Q: The target is the glutaredoxin domain of chloroplastic monothiol glutaredoxin-S14 from Arabidopsis thaliana, and the binder is an antibody Fv.

Target sequence: KDTLEKLVNSEKVVLFMKGTRDFPMCGFSNTVVQILKNLNVPFEDVNILENEMLRQGLKEYSNWPTFPQLYIGGEFFGGCDITLEAFKTGELQEEVEKAMCS

Starting binder: VH: QVQLVQSGAEVKKPGASVKVSCKASGYTFTKPNINWVRQAPRQGLEWMGMIGPGNGETRYAQKFKDRVTMTRDTSTSTVYMELSSLRSEDTAVYYCARGLRFINPDNYKEYWGQGTLVTVSS VL: DIVMTQTPLSLSVTPGQPASISCRSSESLDEDASLAFLYWYLHKPGQPPQLLIYLSKFRASGVPDRFSGSGSGTDFTLKISRVEAEDVGVYYCMQNLMIPLTFGGGTKVEIK

Predicted starting complex, target first:
Amino acid sequence: KDTLEKLVNSEKVVLFMKGTRDFPMCGFSNTVVQILKNLNVPFEDVNILENEMLRQGLKEYSNWPTFPQLYIGGEFFGGCDITLEAFKTGELQEEVEKAMCS
Amino acid sequence: QVQLVQSGAEVKKPGASVKVSCKASGYTFTKPNINWVRQAPRQGLEWMGMIGPGNGETRYAQKFKDRVTMTRDTSTSTVYMELSSLRSEDTAVYYCARGLRFINPDNYKEYWGQGTLVTVSS
Amino acid sequence: DIVMTQTPLSLSVTPGQPASISCRSSESLDEDASLAFLYWYLHKPGQPPQLLIYLSKFRASGVPDRFSGSGSGTDFTLKISRVEAEDVGVYYCMQNLMIPLTFGGGTKVEIK
């Protein structure tokens, strides 16, 4: 729990994903990585396939059963669908800018 | 204009190795992953593996992992696929393809090399 | 590995008539999300595979609107509303949900 709080607050944007930013292991994770790269968002990527305890802990912490999980400003933002929709509407850009400026 | 240009056709004997090159141009070589896919005359399409040209990281399909090596040369923007211990079943057209890049549903492009025929004859 | 199963193995179609190809995956390709990582390709001898449909339902650039994709979960369909001579070749579904990427066995489409 305290470890999870440290991780989600380790950077202004943190992506928990299957694989890494340079080698995504699933299509959903790849989608979020590509969105963040398109926006030139600095982010920390964390590969949950290497740590089953972390993977299960994050599902409980966010109350969200799947990956990727995007955190902005220490708060759970969403998975692939929510991130994609926010990208299309411009809301994602606004949330990231707020976190970068705070 | 993105291009992937592959090396020419090869004829090999069983037990030999082949190294196919794929030269990339028209984009930042180190960012997209490159995939290798083959098509044998009587078989379907098969994904062999992929390489991240920036860091050289690879993933291979289980079927090929003991016989395939993918490498790259960033100074020439070229990736290589080497397949060893060739068998007649390895006769196929080998393709390199620039990996998937998804921005939104309306803006997706992928690029393929022209293919390289490798013939393994006994 | 996700196993992709295509039916039928071949089709003989009268020009101008519809065609339908089914693809079933051993695991869900959308995981109950809005995107399904199912792709359709046409492969003609002497050419690289041509992407027709990505993410189950979106046509790739330059692909005629007679091609359409649908489906969810583990069941997907490619439809050609009116088959033309240029549509002859082998059609493959592919999943791009997880590595290793895997293809269906192919469906050969011919004009009778």
């Amino acid at each position: 729990k305290d470890t999870l709080e440290k991780l989600v607050n380790s950077e202004k944007v943190v992506l928990f994903m299957k694989g890494t930013r340079d080698f995504p292991m699933c299509g959903f994770s790849n989608t979020v990585v590509q969105i963040l790269k398109n926006l030139n968002v600095p982010f920390e990527d964390v590969n949950i396939l290497e740590n089953e305890m972390l993977r299960q802990g994050l599902k409980e912490y966010s109350n969200w059963p799947t990956f990727p999980q995007l955190y902005i400003g220490g708060e759970f933002f969403g998975g692939c669908d929510i991130t994609l929709e926010a990208f299309k509407t411009g809301e994602l850009q606004e949330e990231v800018e707020k976190a970068m400026c705070s | 204009q993105v291009q992937l240009v592959q090396s020419g056709a090869e004829v090999k004997k069983p037990g030999a190795s082949v190294k196919v090159s794929c030269k990339a141009s028209g984009y930042t070589f180190t960012k997209p992953n490159i995939n290798w896919v083959r098509q044998a005359p009587r078989q379907g399409l098969e994904w062999m593996g992929m390489i991240g040209p920036g860091n050289g990281e690879t993933r291979y399909a289980q079927k090929f992992k003991d016989r395939v090596t993918m490498t790259r040369d960033t100074s020439t923007s070229t990736v290589y696929m080497e397949l060893s211990s060739l068998r007649s079943e390895d006769t196929a057209v080998y393709y390199c393809a620039r990996g998937l890049r998804f921005i939104n549903p309306d803006n997706y492009k992928e690029y393929w090399g022209q293919g390289t025929l490798v013939t393994v004859s006994s | 590995d996700i196993v992709m199963t295509q039916t039928p193995l071949s089709l003989s179609v009268t020009p101008g008539q519809p065609a339908s190809i089914s693809c079933r995956s051993s695991e869900s390709l959308d995981e109950d999300a809005s995107l399904a990582f199912l792709y359709w390709y046409l492969h003609k001898p002497g050419q690289p595979p041509q992407l027709l449909i990505y993410l189950s339902k979106f046509r790739a650039s330059g692909v005629p609107d007679r091609f359409s994709g649908s489906g969810s979960g583990t069941d997907f369909t490619l439809k050609i509303s009116r088959v033309e001579a240029e549509d002859v070749g082998v059609y493959y579904c592919m999943q791009n949900l997880m590595i290793p990427l895997t293809f269906g066995g192919g469906t050969k489409v011919e004009i009778k």

Where do they meet?

A: The modelled site spans a target loop around Phe23 and Met25, a helix bearing Gly27, Phe28 and Gln34, and another bearing Asp81 and Leu84. Every structure and outcome here comes from prediction rather than measurement. Binder residues carry H: or L: for the heavy or light chain, target residues have no prefix, and numbering is sequential along each chain. Each trial mutates the template, meaning the best design so far.

Q: The first trial changes H:Gly54 to Lys and H:Phe102 to Ser. The glycine has no steady contact, while the phenylalanine rests against Thr31 and Leu84. Does this weaken or strengthen predicted binding?

A: It strengthens predicted binding, and both mutations enter the template. H:Lys54 forms a salt bridge with Asp22, H:Ser102 only grazes Gln34, and H:Ile99 gains a backbone hydrogen bond with Met25. Pairing opposite charges plausibly helps, though neither mutation is tested alone.

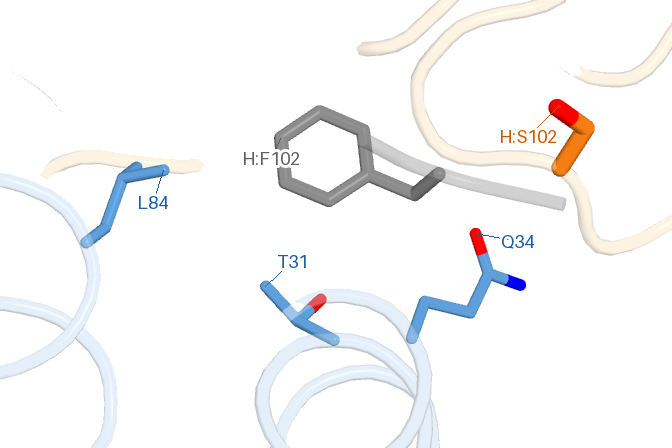
H:Phe102 to Ser near Thr31, Gln34 and Leu84, with the old side chain gray, the new one orange and target residues blue. Dashes in these pictures mark polar contacts in a single prediction; a bond that most other predictions lack is treated as absent in the text.

Q: Next come H:Asn33 to Leu, H:Gly52 to Ser and L:Ile99 to Pro. The asparagine touches Phe23 and hydrogen-bonds to Asp22's backbone, the glycine brushes Phe23, and the isoleucine both packs and bonds with Met25. Is the predicted binder weaker?

A: It is predicted to be stronger, in fact, and all three are kept. H:Leu33 and H:Ser52 lie against Phe23, L:Pro99 stays on Met25, and H:Lys54 settles against Asp22. Enclosing the nonpolar Phe23 ring may outweigh the lost hydrogen bonds.

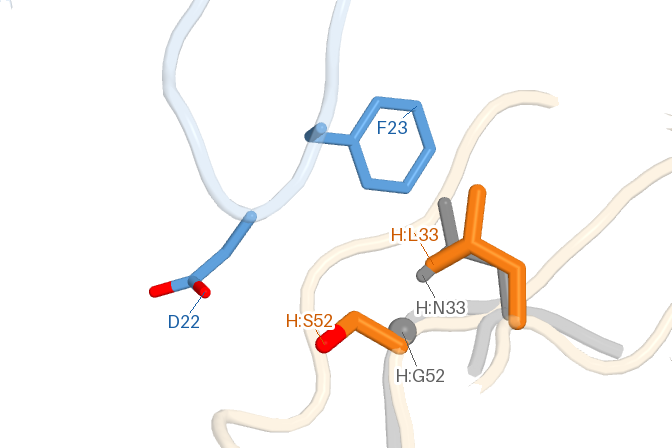
H:Asn33 to Leu and H:Gly52 to Ser beside Asp22 and Phe23.

Q: H:Arg101 hydrogen-bonds to Pro24's backbone and, through its own backbone, to Asn30 and Gln34. H:Asp106 has no lasting contact. Would H:Arg101 to Ser with H:Asp106 to Ile be expected to outcompete the template?

A: Plausibly not; they look evenly matched in prediction, so the template stays. H:Ser101 hydrogen-bonds to Asn30, and H:Ile106 finds no partner. H:Ile103 loses a backbone bond to Gln34 but meets Ile35, while L:Leu35 reaches Thr31. These gains and losses may cancel.

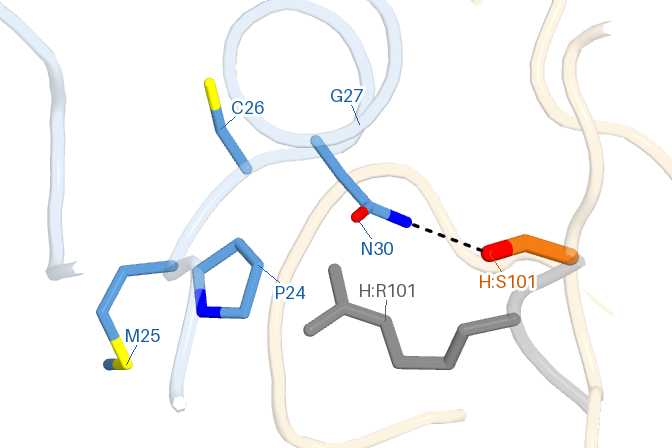
H:Arg101 to Ser beside Pro24, Met25 and Asn30.

Q: Now H:Arg101 to Ser comes with L:Ser34 to Leu. L:Ser34 hydrogen-bonds to Asp81 through both side chain and backbone. Is this variant predicted to bind less or more avidly?

A: Far less avidly, by prediction, and it is dropped. H:Ser101 has no stable contact, and L:Leu34 leans on Asp81 and Leu84 without either bond. H:Leu33 also leaves Phe23, and L:Ala33 leaves Phe28. Depriving the charged Asp81 of its hydrogen bonds is a likely cost.

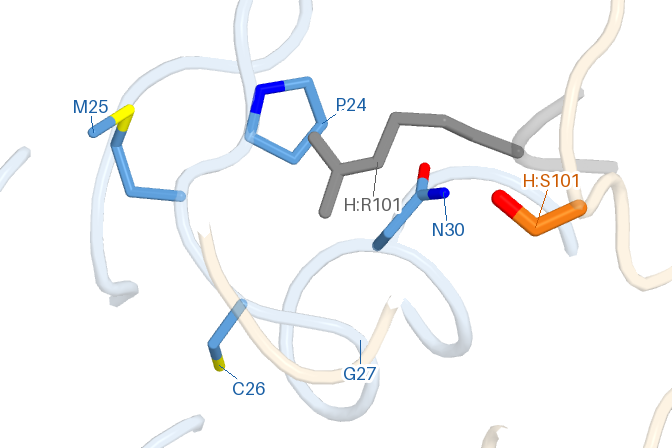
H:Arg101 to Ser near Pro24, Cys26 and Asn30.

Q: Evaluate the predicted effect on affinity of H:Leu100 to Phe, H:Ile103 to Val and L:Phe58 to Asn. Only the isoleucine has steady contacts, packing against Thr31 and Gln34 with a backbone bond to the latter.

A: There is no discernible effect on computed affinity, so the template stands. H:Val103 preserves those contacts, and the other two positions remain unengaged. A slightly shorter branched side chain seems sufficient against this helix.

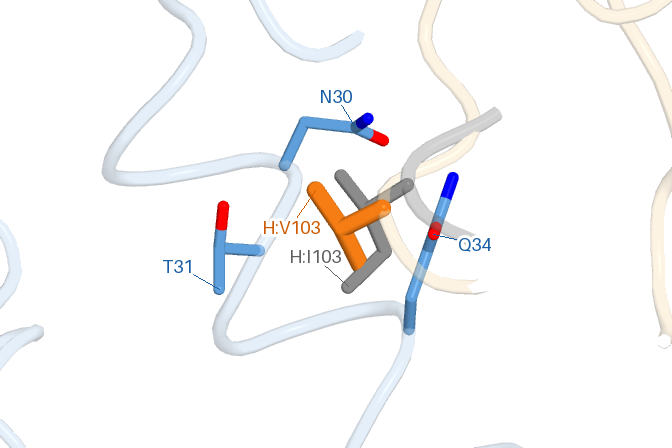
H:Ile103 to Val beside Asn30, Thr31 and Gln34.

Q: Take H:Arg101 to Ser, H:Ile103 to Val and L:Ser34 to Leu together, where the old partners include Pro24, Gln34 and Asp81 respectively. Does modelled binding weaken or strengthen?

A: Neither; modelled binding is steady, and the template is unchanged. H:Ser101 disengages, H:Val103 meets Asn30 and Gln34, and H:Asn107 hydrogen-bonds to Gln34. L:Leu34 touches Asp81 and Glu85 and this time retains the backbone bond to Asp81, which may be why leucine is tolerated here.

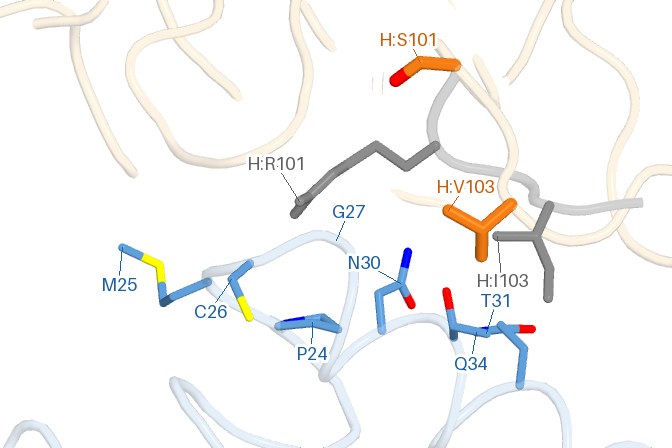
H:Ile103 to Val and H:Arg101 to Ser near Pro24, Asn30, Thr31 and Gln34.

Q: H:Arg59 lies against Phe23. Does H:Arg59 to Tyr make a weaker binder in prediction?

A: No, a stronger one is predicted, and it becomes the template. H:Tyr59 contacts both Phe23 and Met25. This mutation stands alone and so earns the credit, probably because an aromatic ring suits these nonpolar side chains better than charged arginine does.

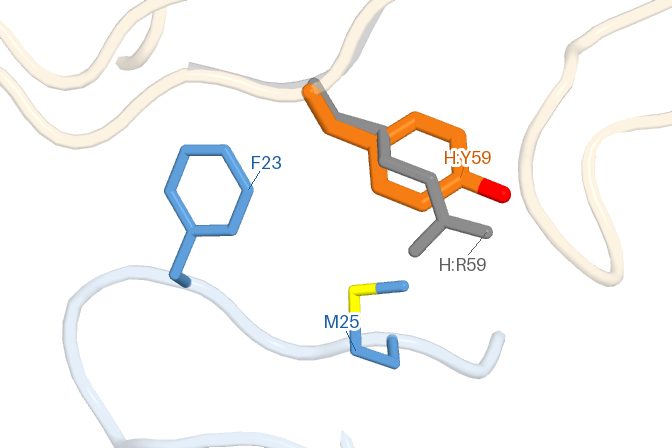
H:Arg59 to Tyr beside Phe23 and Met25.

Q: Consider H:Tyr59 to Arg, H:Ile103 to Val and L:Ala33 to Pro. The tyrosine covers Phe23 and Met25, the isoleucine Thr31 and Gln34, and the alanine Phe28. Would this variant be expected to outcompete the template?

A: No, it is predicted to lose by a wide margin and is discarded. The replacements keep those partners, and L:Pro33 adds Asp81, but L:Glu31 comes off Phe28. Giving up the tyrosine ring probably contributes, and rigid proline may distort its light-chain loop.

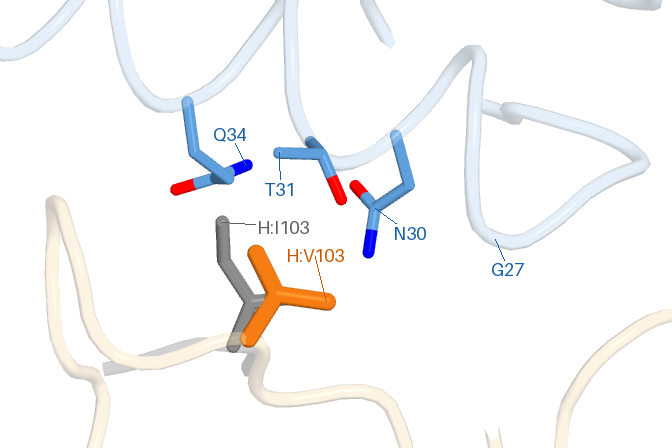
H:Ile103 to Val near Gly27, Asn30, Thr31 and Gln34.

Q: H:Glu57 touches Phe23, L:Pro99 touches Met25, and H:Tyr59 touches both. With H:Glu57 to Phe, H:Tyr59 to Trp and L:Pro99 to Tyr, is predicted binding less or more avid?

A: Much less avid, as predicted, so the template holds. No reliable bound arrangement emerges, leaving no contacts to explain the result. Three larger aromatic side chains might crowd the target loop.

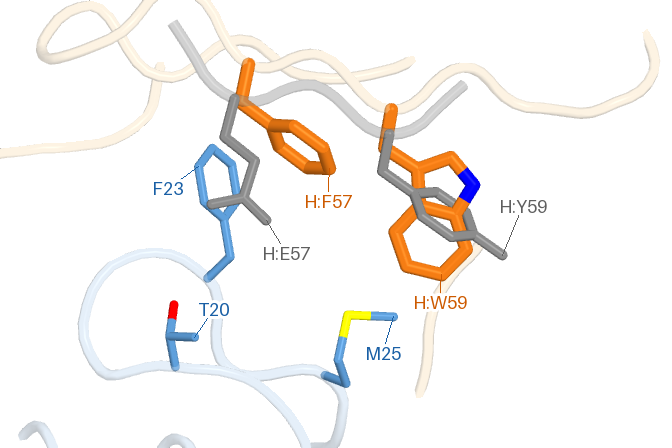
H:Tyr59 to Trp and H:Glu57 to Phe near Thr20, Phe23 and Met25.

Q: Assess computed affinity after H:Leu33 to Asn, H:Lys54 to Ser and H:Arg101 to Asn. The leucine contacts Phe23, the lysine pairs with Asp22, and the arginine bonds to Pro24 and Asn30.

A: Computed affinity probably decreases, and none is kept. H:Asn33 only skims the target loop, H:Ser54 offers Asp22 a hydrogen bond in place of the salt bridge, and H:Asn101 bonds through its backbone to Asn30 and Gln34. Looser packing and the missing charge pair could both matter.

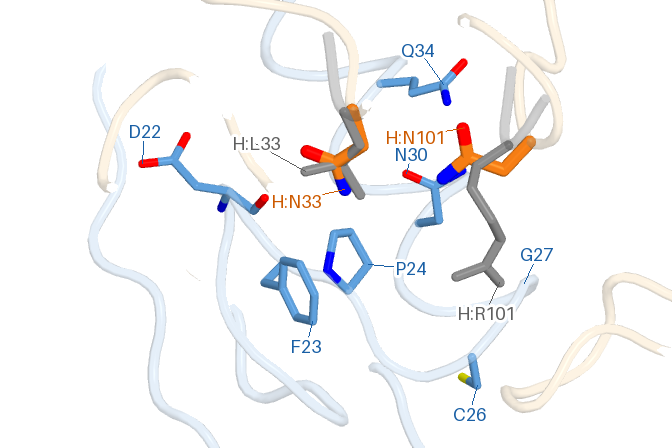
H:Arg101 to Asn and H:Leu33 to Asn near Asp22, Phe23, Pro24, Asn30 and Gln34.

Q: Does H:Leu33 to Val alone, shortening a side chain that rests on Phe23, weaken or strengthen predicted binding?

A: It weakens predicted binding, so leucine stays. H:Val33 touches Asp22 and Phe23, and H:Ser52 now hydrogen-bonds to Asp22, but H:Lys54 loses its packing and salt bridge there. Leucine may hold the target loop where the lysine can reach it.

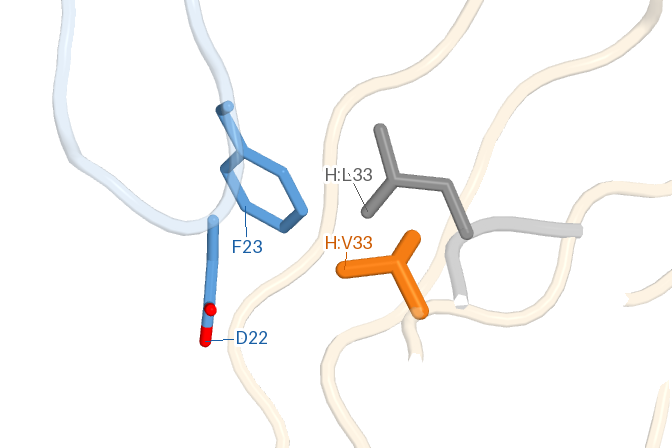
H:Leu33 to Val beside Asp22 and Phe23.

Q: Next are H:Ile103 to Gln, L:Asp30 to Met and L:Pro99 to Tyr. The isoleucine meets Thr31 and Gln34, the aspartate grazes Phe28, and the proline sits on Met25. Is this variant expected to outcompete the template?

A: No, it is expected to lose heavily and is set aside. The binder shifts, with H:Gln103 bonding to Gln34's backbone and touching Asn38. L:Met30 still only grazes Phe28 and L:Tyr99 meets Met25, but H:Arg101 loses its hydrogen bonds and L:Ala33 leaves Phe28. The bulky tyrosine or polar glutamine could drive the displacement.

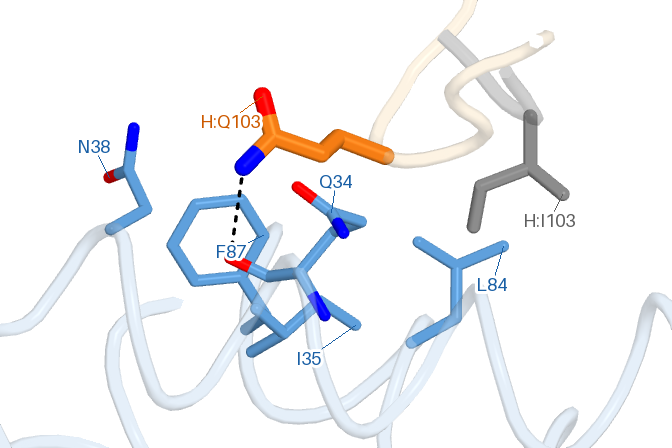
H:Ile103 to Gln near Gln34, Ile35 and Asn38, with the old binder superimposed on the new pose.

Q: H:Arg101 bonds to Pro24's backbone and to Asn30. Does H:Arg101 to Ser by itself give a weaker predicted binder, or one that outcompetes the template?

A: Neither; the predictions leave them evenly matched, and arginine remains. H:Ser101 makes no persistent contact, which suggests that the arginine's bonds add little, perhaps because water can satisfy the same groups.

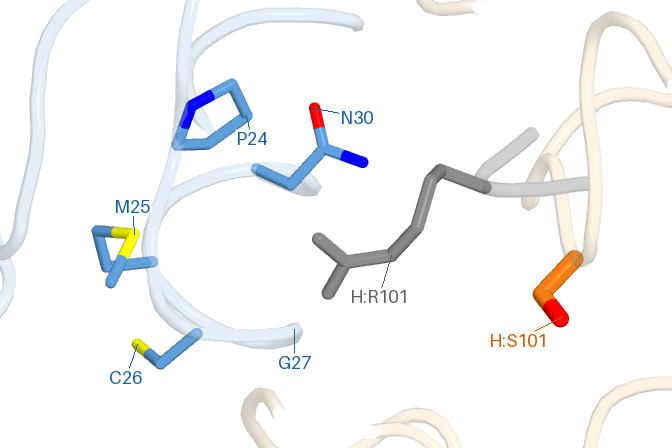
H:Arg101 to Ser alongside Pro24, Gly27 and Asn30.

Q: H:Glu57 contacts Phe23, and L:Phe37 lies over Gly27 and Phe28. Is a variant with H:Glu57 to Ile and L:Phe37 to Gln modelled to bind less or more avidly?

A: Far less avidly in the model, so neither is adopted. Both replacements keep their partners, yet H:Ile103 leaves Thr31 and Gln34, and L:Ala33 leaves Phe28. Polar glutamine may be a poor substitute for a flat ring over glycine, although the other mutation could share the blame.

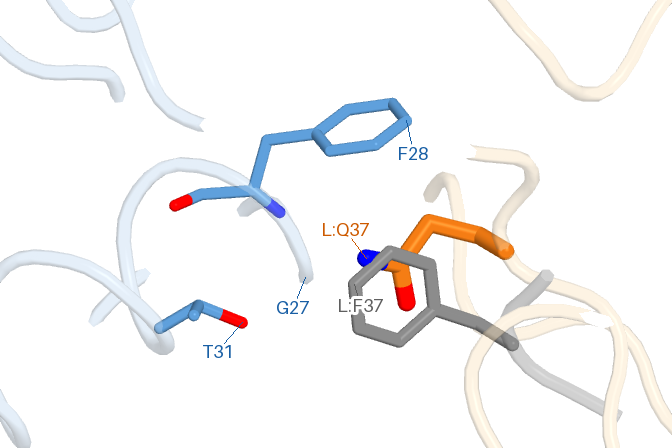
L:Phe37 to Gln beside Gly27, Phe28 and Thr31.

Q: Evaluate predicted affinity with L:Ala33 to Val, L:Phe37 to Leu and L:Pro99 to Trp. The alanine touches Phe28, the phenylalanine Gly27 and Phe28, and the proline Met25.

A: Predicted affinity decreases sharply, and the template is retained. L:Val33 merely brushes Asp81, L:Leu37 keeps both neighbors, and L:Trp99 packs against Met25 while hydrogen-bonding to the loop's backbone. L:Ser34 loses its backbone bond to Asp81. That loss and poorer coverage of Phe28 may outweigh the new bonds.

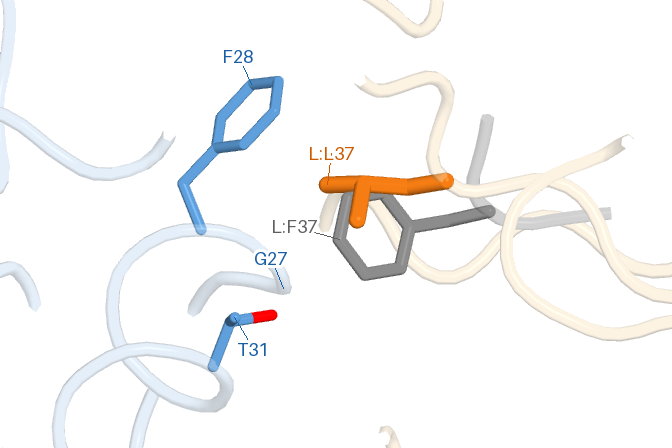
L:Phe37 to Leu beside Gly27, Phe28 and Thr31.

Q: H:Asn55 has no steady target contact. Does H:Asn55 to Thr weaken or strengthen computed binding?

A: Computed binding holds steady, and asparagine stays. H:Thr55 just reaches Asp22, apparently too lightly to matter.

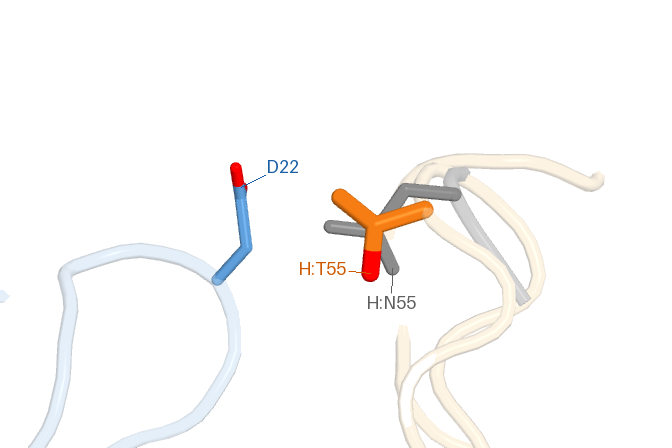
H:Asn55 to Thr beside Asp22.

Q: Now take H:Arg101 to Ser, L:Ser34 to Leu and L:Lys57 to Ser. The arginine bonds to Pro24 and Asn30, the serine bonds to Asp81, and the lysine has no regular partner. Is a weaker binder predicted?

A: Yes, a much weaker one is predicted, and it is dropped. Neither new serine engages the target. L:Leu34 touches Asp81 and Leu84 without hydrogen bonds, L:Ala33 leaves Phe28, and L:Glu31 and L:Asp32 come close to Asp81. Lost bonds and repulsion between negative charges are plausible causes.

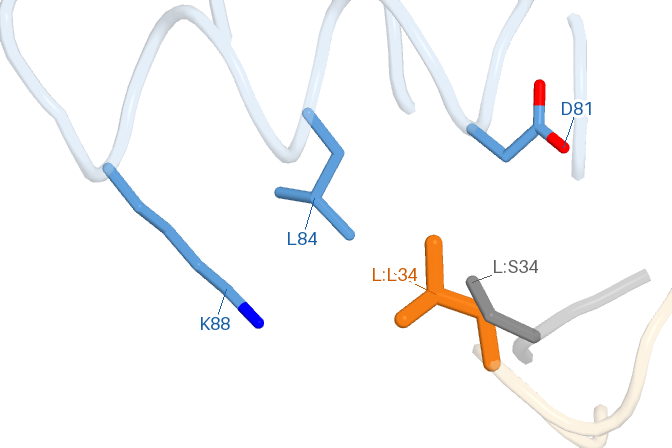
L:Ser34 to Leu near Asp81, Leu84 and Lys88.

Q: H:Glu57 rests on Phe23, L:Phe37 covers Gly27 and Phe28, and L:Met98 skims Met25. Would H:Glu57 to Leu, L:Phe37 to Ser and L:Met98 to Phe be expected to outcompete the template?

A: No, the prediction puts this variant far behind, so the template stands. The binder cannot be placed with confidence, so contacts offer no explanation. Removing the ring over Gly27 and Phe28 is one suspect.

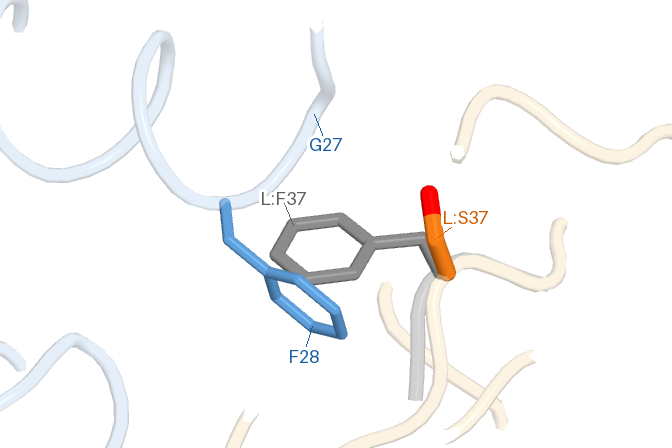
L:Phe37 to Ser near Gly27 and Phe28, with the old binder superimposed on the new pose.

Q: Which design is best overall?

A: It is the template carrying H:Asn33 to Leu, H:Gly52 to Ser, H:Gly54 to Lys, H:Arg59 to Tyr, H:Phe102 to Ser and L:Ile99 to Pro. It is predicted to bind far better than the starting design, with a confidently modelled interface.

Final binder: VH: QVQLVQSGAEVKKPGASVKVSCKASGYTFTKPLINWVRQAPRQGLEWMGMISPKNGETYYAQKFKDRVTMTRDTSTSTVYMELSSLRSEDTAVYYCARGLRSINPDNYKEYWGQGTLVTVSS VL: DIVMTQTPLSLSVTPGQPASISCRSSESLDEDASLAFLYWYLHKPGQPPQLLIYLSKFRASGVPDRFSGSGSGTDFTLKISRVEAEDVGVYYCMQNLMPPLTFGGGTKVEIK

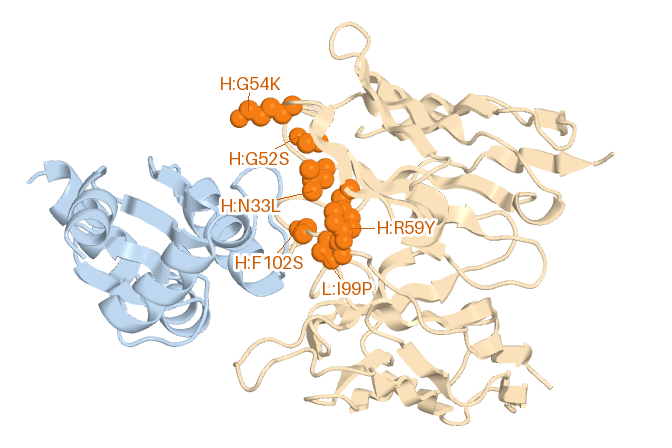
The whole final complex, with the target pale blue, the binder pale orange and side chains that differ from the start as orange spheres.

Q: What does this target want from a binder?

A: The predictions favor a close, largely nonpolar fit around Phe23 and Met25, with a positive charge beside Asp22. Single mutations support aromatic H:Tyr59 over arginine and H:Leu33 over valine, while H:Lys54, small H:Ser52 and compact L:Pro99 have support only in combinations. The predictions also favor keeping aromatic L:Phe37 over Gly27 and Phe28, small L:Ala33 beside Phe28, and L:Ser34 bonded to Asp81, especially through its backbone. Branched, nonpolar H:Ile103 suits Thr31 and Gln34, whereas H:Arg101 and H:Asn55 tolerate small polar replacements.

They disfavor losing the backbone bond to Asp81 or bringing acidic side chains near it. Every variant that replaces L:Phe37 or swaps L:Pro99 for a large aromatic is also predicted to bind far worse, so both moves look best avoided, though each comes with other mutations.